The target is a response regulator transcription factor from the Terrabacteria group, or possibly one domain of it: MKLAAVVADLMMYSRIEAVASAAGAGLVRVDTPAELPPPGELDLVLIDWSARHPDWAKAIRGWLGSNTSARVIMFGQHTDLVAHREARAAGLGPMVARSKLISDLARLID

The starting binder is an antibody Fv: VH: EVQLVESGGGLVQPGKSLKLSCEASGFDFSNFEMHWVRQAPGRGLESVAYIRARSDKAKYADAVKGRFTVSRDNAKNLLFLQMNILKSEDTAMYYCARAQGFIYYWGQGTMVTVSS VL: DIQMTQSPSSLPASLGDRVTINCQASQDVSELLNWYQQKPGKAPKLLIYYADELADGVPSRFSGSGSGRDSSFTISSLESEDIGSYYCQQVFTRLVTFGPGTKLEIK

A model of the two together, with the target as the first chain:
Amino acid sequence: MKLAAVVADLMMYSRIEAVASAAGAGLVRVDTPAELPPPGELDLVLIDWSARHPDWAKAIRGWLGSNTSARVIMFGQHTDLVAHREARAAGLGPMVARSKLISDLARLID
Amino acid sequence: EVQLVESGGGLVQPGKSLKLSCEASGFDFSNFEMHWVRQAPGRGLESVAYIRARSDKAKYADAVKGRFTVSRDNAKNLLFLQMNILKSEDTAMYYCARAQGFIYYWGQGTMVTVSS
Amino acid sequence: DIQMTQSPSSLPASLGDRVTINCQASQDVSELLNWYQQKPGKAPKLLIYYADELADGVPSRFSGSGSGRDSSFTISSLESEDIGSYYCQQVFTRLVTFGPGTKLEIK
């Protein structure tokens, strides 16, 4: 299992890294979606949607359009309804709460 | 165009074995996680197993653990399901499915009947 | 495993009716839930993904809603071609699970 995390928040990255390490999964951290490895090298991508830039939606869609089984999960504040709507309007799927992501991450990796 | 074609179904006695195949075309097979899903006559859909992309790592539903083995031949675009120690409750239509993110694409199925 | 339940199991209805099918997961699956229609002898056909997104080519009378553990599927005005079975599918885990199905029958 190979993961990538688009995340700048060090506390959040540390929690993701702890779960990935315990599961024996490889993990790469990048600052932006444009820096993601090729989709064929990854099984799961976690994106801090609260840090989004206007060009992220296009970059993520372009990355997903490479015909791969890789899953993309965005996360953010559970109260941020604007962020959730923007993810859905951009065709990227649902955004999950940060706390739910961490509590469920081991199951998402497996 | 994505196509998944299952084969190898048939009538088999309890305790015997059967191997199913799924031929994939229209996509880069080795990059996709593949699934087997079954449906007993008049019943609902039930996951059987999956095998990861680029890997032979697999997971199984509890009902088939130790009896069924999923495998793939990426050079030939083939997915397999080896079914051992078949039971009457294994009687079902068996579907091959491709996972793309959270979206699943289905074959037409092959029927397996386990009966004396 | 995430267990899925679905109600009702059988739904007789008249043409033009608004029908609703409910699905419940044993755990929070967020919006990672799909809905399928299945005709006898055919593979399942995707209708709804991400709980509420209509798949391409699916008529607008079909809709979905929900998040977490509870989701629903609605046909706003039932048509004769809608006969079949309907299934929810959680896709939160890779070993996906399905609801037991709802058989929709038209009188």

The site spans the target's Gly65–Ala70 loop, the strand Arg71–Ile73, a patch around Arg88 and Pro94, and the C-terminal stretch from Lys100 to Asp110. Binder residues carry H: (heavy) or L: (light) and are numbered sequentially along each chain; target residues have no prefix. Each step alters the best design so far, the parent sequence. All structures and outcomes here are computed, not measured.

## Step 1

Problem: L:Phe92, in CDR-L3, rests against Lys100, Asp104 and Leu108. Does leucine in its place make predicted binding better or worse?

Solution: Neither; it looks about equal, and the parent sequence stays. Leucine trades Lys100 for Arg107, suggesting that a nonaromatic hydrophobic side chain suffices.

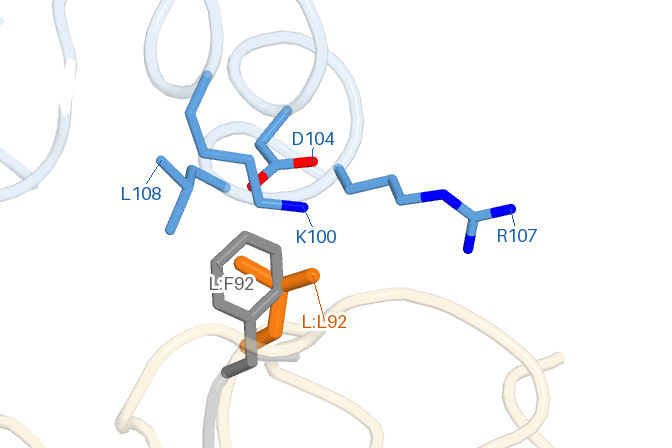
Leucine (orange) replaces L:Phe92 (gray) beside the target's Lys100, Asp104, Arg107 and Leu108 (blue). Dashes in these pictures mark polar contacts in a single prediction; the text counts only contacts that most of the models share.

## Step 2

Problem: H:Gln100, in CDR-H3, grazes Asn67, Thr68 and Ser69. True or false: threonine in its place raises predicted affinity.

Solution: False; it goes down, so glutamine stays. Threonine also only skims the loop, while H:Phe32 loses Ser69 and L:Glu31 loses His84. Branching near the backbone may disturb CDR-H3.

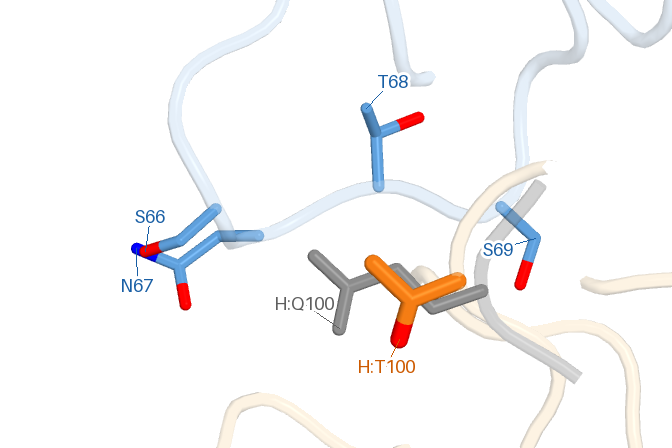
Threonine replaces H:Gln100 near Ser66–Ser69.

## Step 3

Problem: H:Tyr104, in CDR-H3, hydrogen-bonds to Arg71. Is the variant with arginine in its place a stronger predicted binder?

Solution: No, far weaker, and it is discarded. No reliable bound structure emerges. Replacing Arg71's partner with another positive charge plausibly causes repulsion.

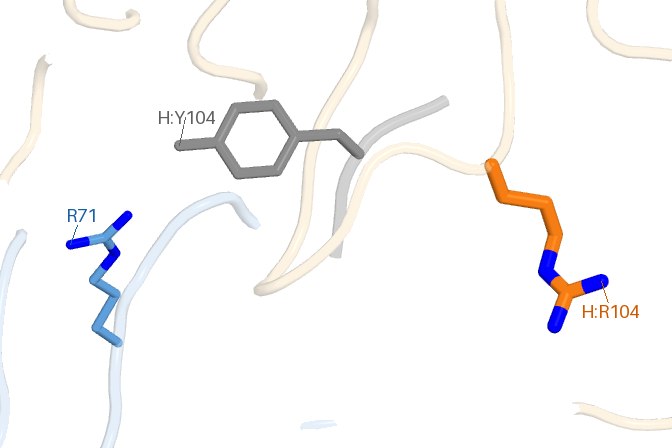
Arginine replaces H:Tyr104 near Arg71, overlaid on the parent's pose.

## Step 4

Problem: L:Glu31, in CDR-L1, hydrogen-bonds to His84, forms a salt bridge with Arg88 and touches Pro94. Should glycine in its place weaken binding?

Solution: No, predicted binding improves, and this becomes the parent sequence. Glycine only brushes Arg88 and Pro94, and L:Glu53 also loses its Arg88 salt bridge, but L:Tyr50 gains contact with Leu92. The contacts do not readily explain the gain; perhaps removing bulk lets neighbours settle better.

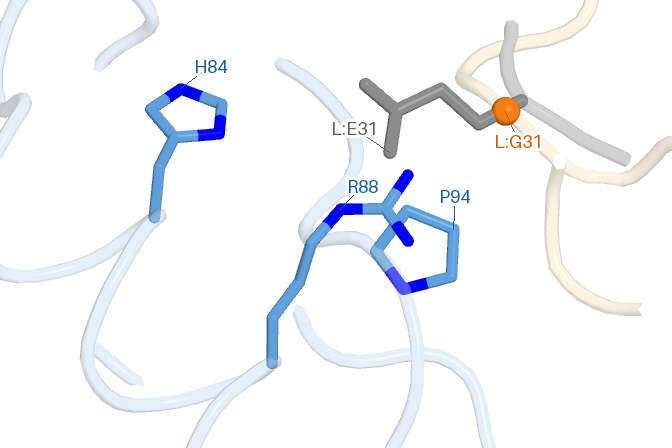
Glycine replaces L:Glu31 near His84, Arg88 and Pro94.

## Step 5

Problem: The backbone of H:Gly101, in CDR-H3, hydrogen-bonds to Arg71. Does aspartate in its place help or harm?

Solution: It greatly harms predicted binding, so glycine stays. Aspartate bonds to Val72's backbone, but the Arg71 bond disappears, as do those from H:Ala99 to Ser69 and L:Tyr50 to Arg88. A side chain probably crowds this close approach.

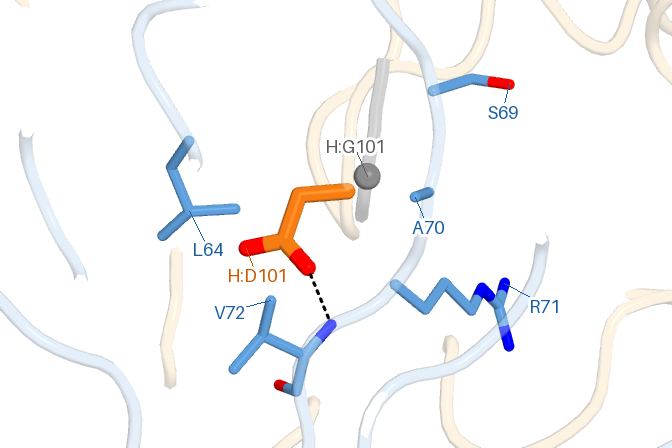
Aspartate replaces H:Gly101 near Leu64 and Ser69–Val72.

## Step 6

Problem: What happens with tyrosine in place of H:Gly101, that same backbone partner of Arg71?

Solution: Predicted binding gets much weaker, and glycine stays again. Tyrosine keeps the bond and reaches Leu64, so the contacts leave the loss unexplained. Two such different replacements failing suggests a need for glycine's size or flexibility.

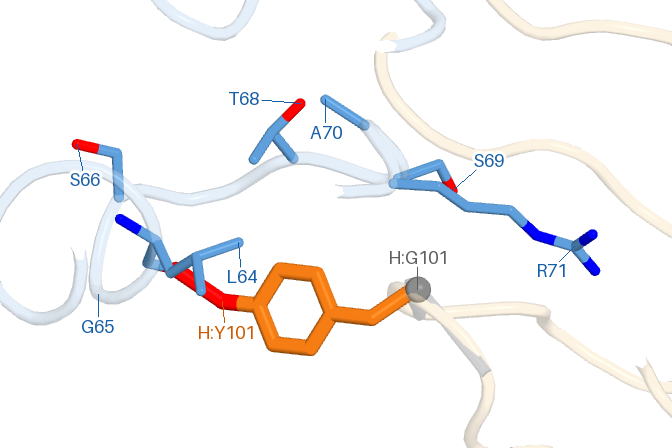
Tyrosine replaces H:Gly101 near Leu64, Ser69 and Arg71.

## Step 7

Problem: L:Leu32, in CDR-L1, lies against Pro94. Does tyrosine in its place leave predicted binding better or worse?

Solution: Better, and the change is kept. Tyrosine retains the Pro94 contact and hydrogen-bonds to its backbone. Elsewhere, H:Lys59 and L:Arg94 gain packing against Asp110, and L:Arg94 against Met1. Tyrosine likely suits this spot by offering a flat face to the proline and a hydroxyl to its carbonyl.

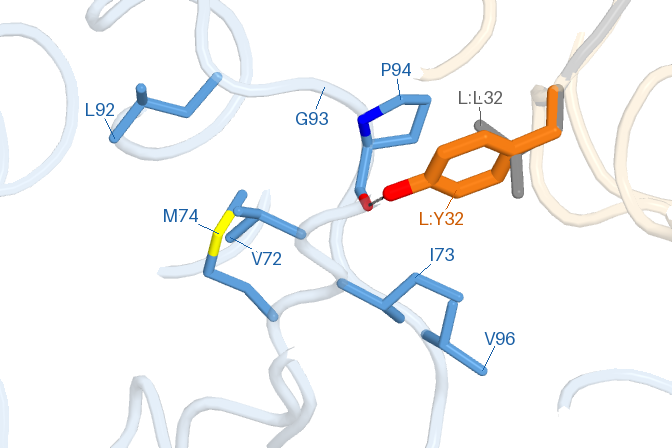
Tyrosine replaces L:Leu32 near Ile73, Gly93 and Pro94.

## Step 8

Problem: In CDR-L3, L:Val91 bonds through its backbone to Arg71, L:Phe92 touches Lys100, Asp104 and Leu108, and L:Leu95 has no lasting contact. True or false: threonine, tyrosine and phenylalanine in their respective places boost predicted affinity.

Solution: False; it stays about level, and none is kept. L:Thr91 preserves the backbone bond, L:Tyr92 adds a hydrogen bond to Asp104, and L:Phe95 finds no steady partner. Lost packing against Asp110 elsewhere may offset any gain.

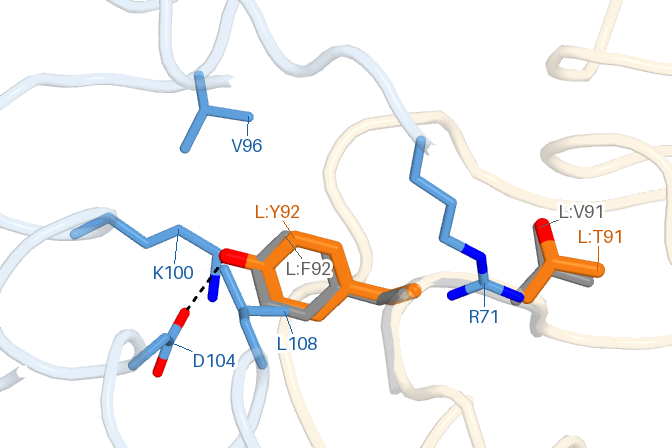
Threonine and tyrosine replace L:Val91 and L:Phe92 near Arg71, Lys100 and Asp104.

## Step 9

Problem: H:Glu33 (CDR-H1) hydrogen-bonds to Ser69, and H:Gly101 to Ser69 and Arg71, both using their backbones. H:Tyr50 (CDR-H2) bonds to Asp110's backbone. With arginine in place of H:Glu33, glycine in place of H:Tyr50 and serine in place of H:Gly101, is predicted binding stronger?

Solution: No, weaker; the parent sequence stands. H:Arg33 adds bonds to Ser69 but brings positive charge near Arg71. H:Gly50 loses Asp110, and H:Ser101 only grazes the target. Arg71 also loses its bonds to H:Tyr104 and L:Val91. Disruption around Arg71 is a likely cause, though no single change can be blamed.

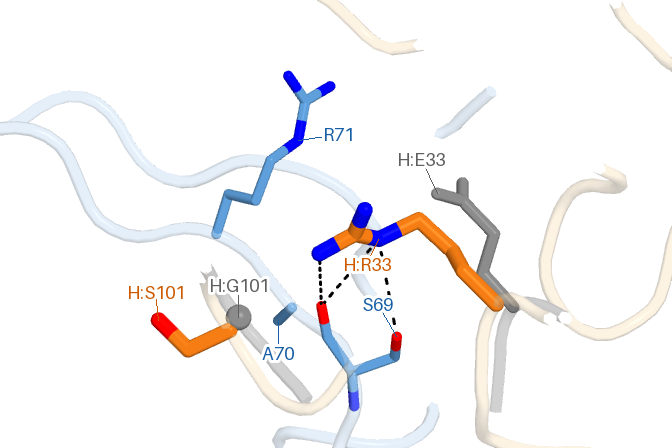
Arginine and serine replace H:Glu33 and H:Gly101 near Ser69–Arg71.

## Step 10

Problem: H:Gln100 skims the loop around Ser66, L:Glu53 (CDR-L2) brushes Arg88, and L:Thr93 (CDR-L3) rests on Arg107. Should lysine, threonine and valine in their respective places make binding worse?

Solution: No, it is predicted to be better, and all three carry forward. H:Lys100 settles against Ser66, L:Thr53 has no steady contact, and L:Val93 stays on Arg107. Neighbours gain packing with Arg88, Gly93 and Val96, although hydrogen bonds to Arg71 and Asp43 are lost. Closer packing may explain the gain, which belongs to the set as a whole.

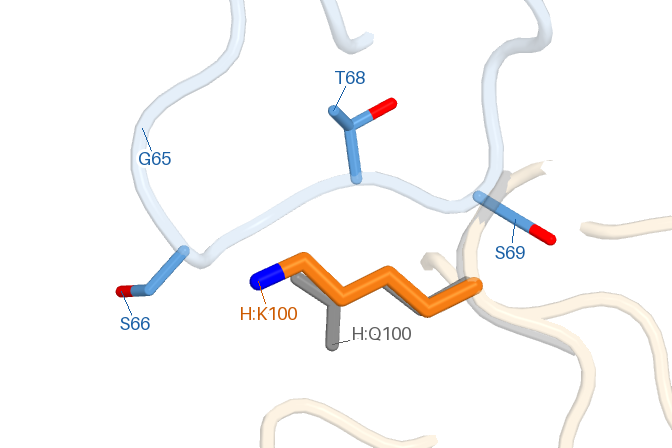
Lysine replaces H:Gln100 near Gly65, Ser66, Thr68 and Ser69.

## Step 11

Problem: H:Asp28 (CDR-H1) touches Asn67, L:Tyr32 holds Gly93 and Pro94, and L:Arg94 (CDR-L3) lies against Arg71 and bonds to Asp110's backbone. Do arginine, serine and tryptophan in their respective places help or harm?

Solution: They severely harm predicted binding and are dropped. The variant cannot be placed reliably on the target. Losing the tyrosine favored in step 7 is a plausible contributor, but its effect is not isolated.

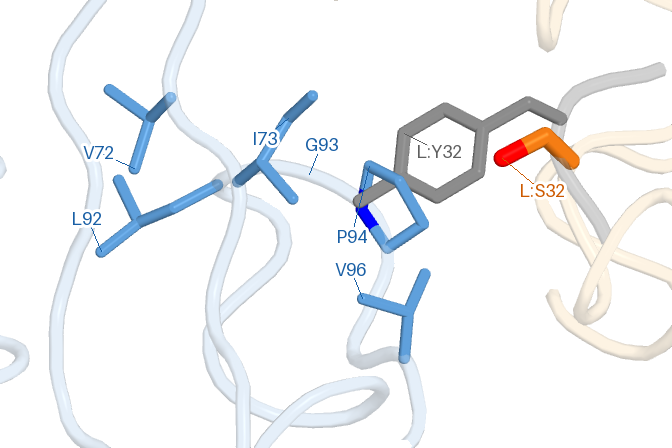
Serine replaces L:Tyr32 near Gly93 and Pro94.

## Step 12

Problem: H:Glu33 bonds to Ser69 through its backbone. What happens with aspartate in its place?

Solution: Predicted binding is roughly unchanged, so glutamate stays. The bond persists, presumably because it does not depend on side-chain length.

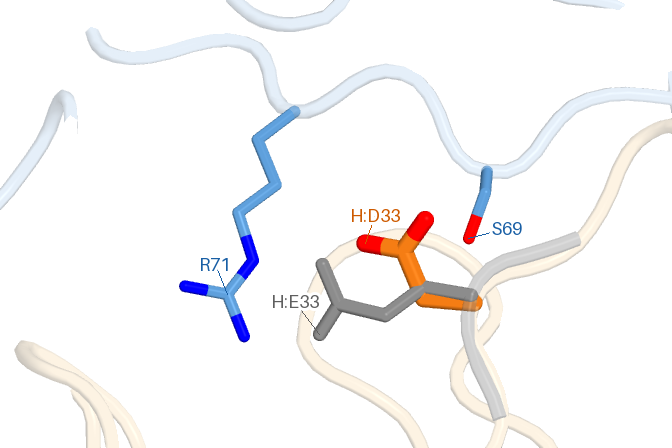
Aspartate replaces H:Glu33 near Ser69 and Arg71.

## Step 13

Problem: H:Asp28 sits against Asn67. Is predicted binding better or worse with glutamine in its place?

Solution: Neither; it is about equal, and aspartate remains. Glutamine only brushes Asn67, suggesting that this contact and the charge contribute little.

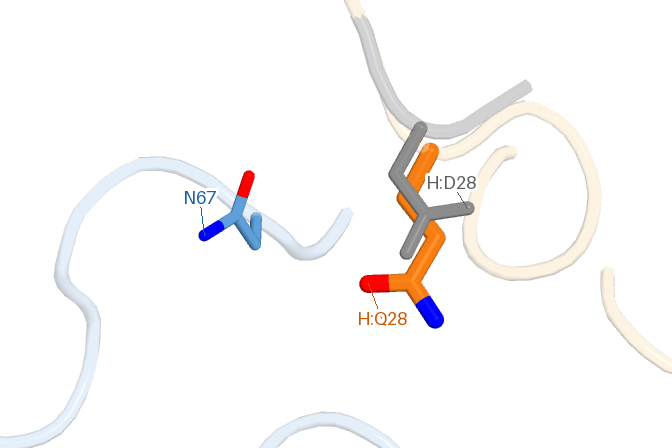
Glutamine replaces H:Asp28 beside Asn67.

## Step 14

Problem: H:Arg54, in CDR-H2, touches Gly40 and hydrogen-bonds to its backbone. True or false: asparagine in its place increases predicted affinity.

Solution: False; it stays about level, and arginine is retained. Asparagine makes no lasting contact, so the Gly40 interaction appears dispensable.

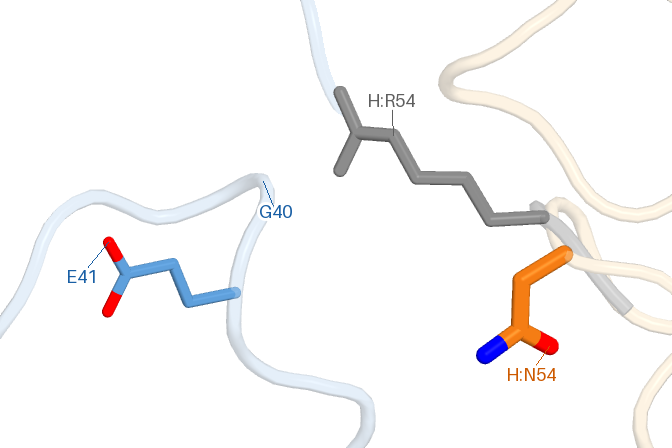
Asparagine replaces H:Arg54 near Gly40 and Glu41.

## Step 15

Problem: L:Val93 rests on Arg107. Does isoleucine in its place give a stronger predicted binder?

Solution: No, a roughly equivalent one; valine stays. Isoleucine also reaches Leu108, but one extra carbon probably buries too little surface to matter.

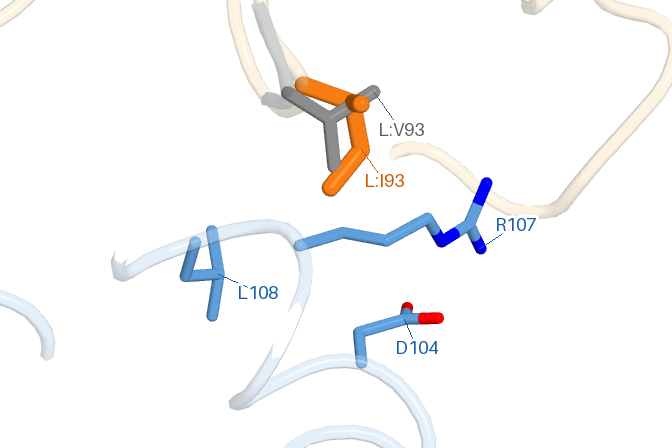
Isoleucine replaces L:Val93 near Asp104, Arg107 and Leu108.

## Step 16

Problem: L:Asp52, in CDR-L2, lies against Arg88 in a salt bridge. Should isoleucine in its place weaken binding?

Solution: No, the prediction is about the same, and the parent sequence stands. Isoleucine keeps the packing without the charge. Surface salt bridges compete with water, which may explain why this one seems expendable.

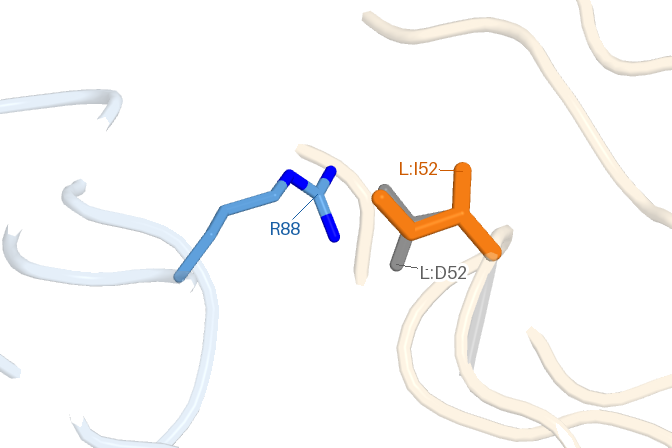
Isoleucine replaces L:Asp52 beside Arg88.

## Step 17

Problem: H:Tyr50 hydrogen-bonds to Asp110's backbone. Does phenylalanine in its place help or harm predicted binding?

Solution: Neither, really, so tyrosine stays. Lacking the hydroxyl, phenylalanine merely grazes Asp110, implying that the bond adds little.

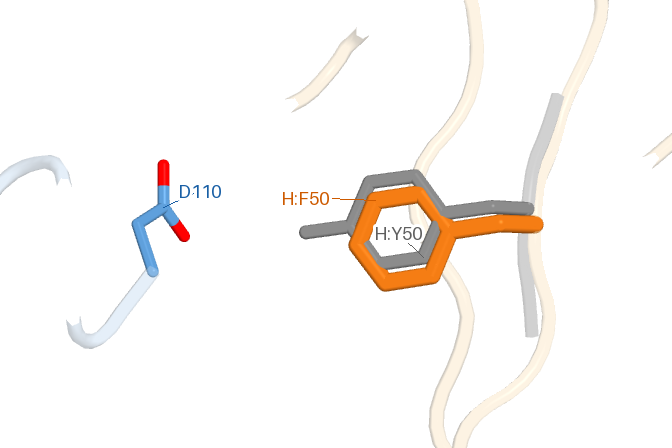
Phenylalanine replaces H:Tyr50 beside Asp110.

## What the predictions favor

The best design comes from step 10: VH: EVQLVESGGGLVQPGKSLKLSCEASGFDFSNFEMHWVRQAPGRGLESVAYIRARSDKAKYADAVKGRFTVSRDNAKNLLFLQMNILKSEDTAMYYCARAKGFIYYWGQGTMVTVSS VL: DIQMTQSPSSLPASLGDRVTINCQASQDVSGYLNWYQQKPGKAPKLLIYYADTLADGVPSRFSGSGSGRDSSFTISSLESEDIGSYYCQQVFVRLVTFGPGTKLEIK

It carries L:Gly31, L:Tyr32, L:Thr53, L:Val93 and H:Lys100. It is predicted to bind far better than the starting binder, with a confidently modelled interface.

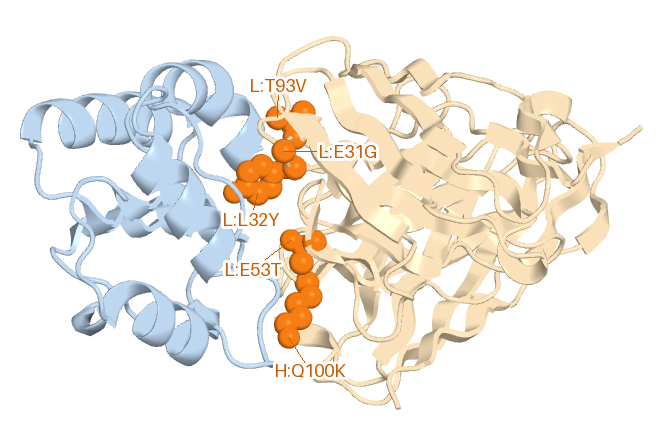
The final complex shows the target in pale blue, the binder in pale orange and the changed side chains as orange spheres.

The predictions favor a close fit along Asn67–Ile73, with H:Phe32 and H:Phe102 providing packing and the binder's backbone supplying hydrogen bonds. Here they favor keeping the tiny H:Gly101 and the neutral hydrogen-bonding partner H:Tyr104. Around Pro94, they prefer glycine to glutamate at L:31 and tyrosine to leucine at L:32, alongside the ring of L:Tyr50. Against the C-terminal helix, phenylalanine or leucine serves at L:92, and valine or isoleucine at L:93.

The side-chain contacts of H:Asp28, H:Tyr50 and H:Arg54, and the charge of L:Asp52, each appear optional. The changes to avoid, by these predictions, are a side chain at H:101, threonine at H:100, new positive charge beside Arg71 and, probably, loss of the ring at L:32.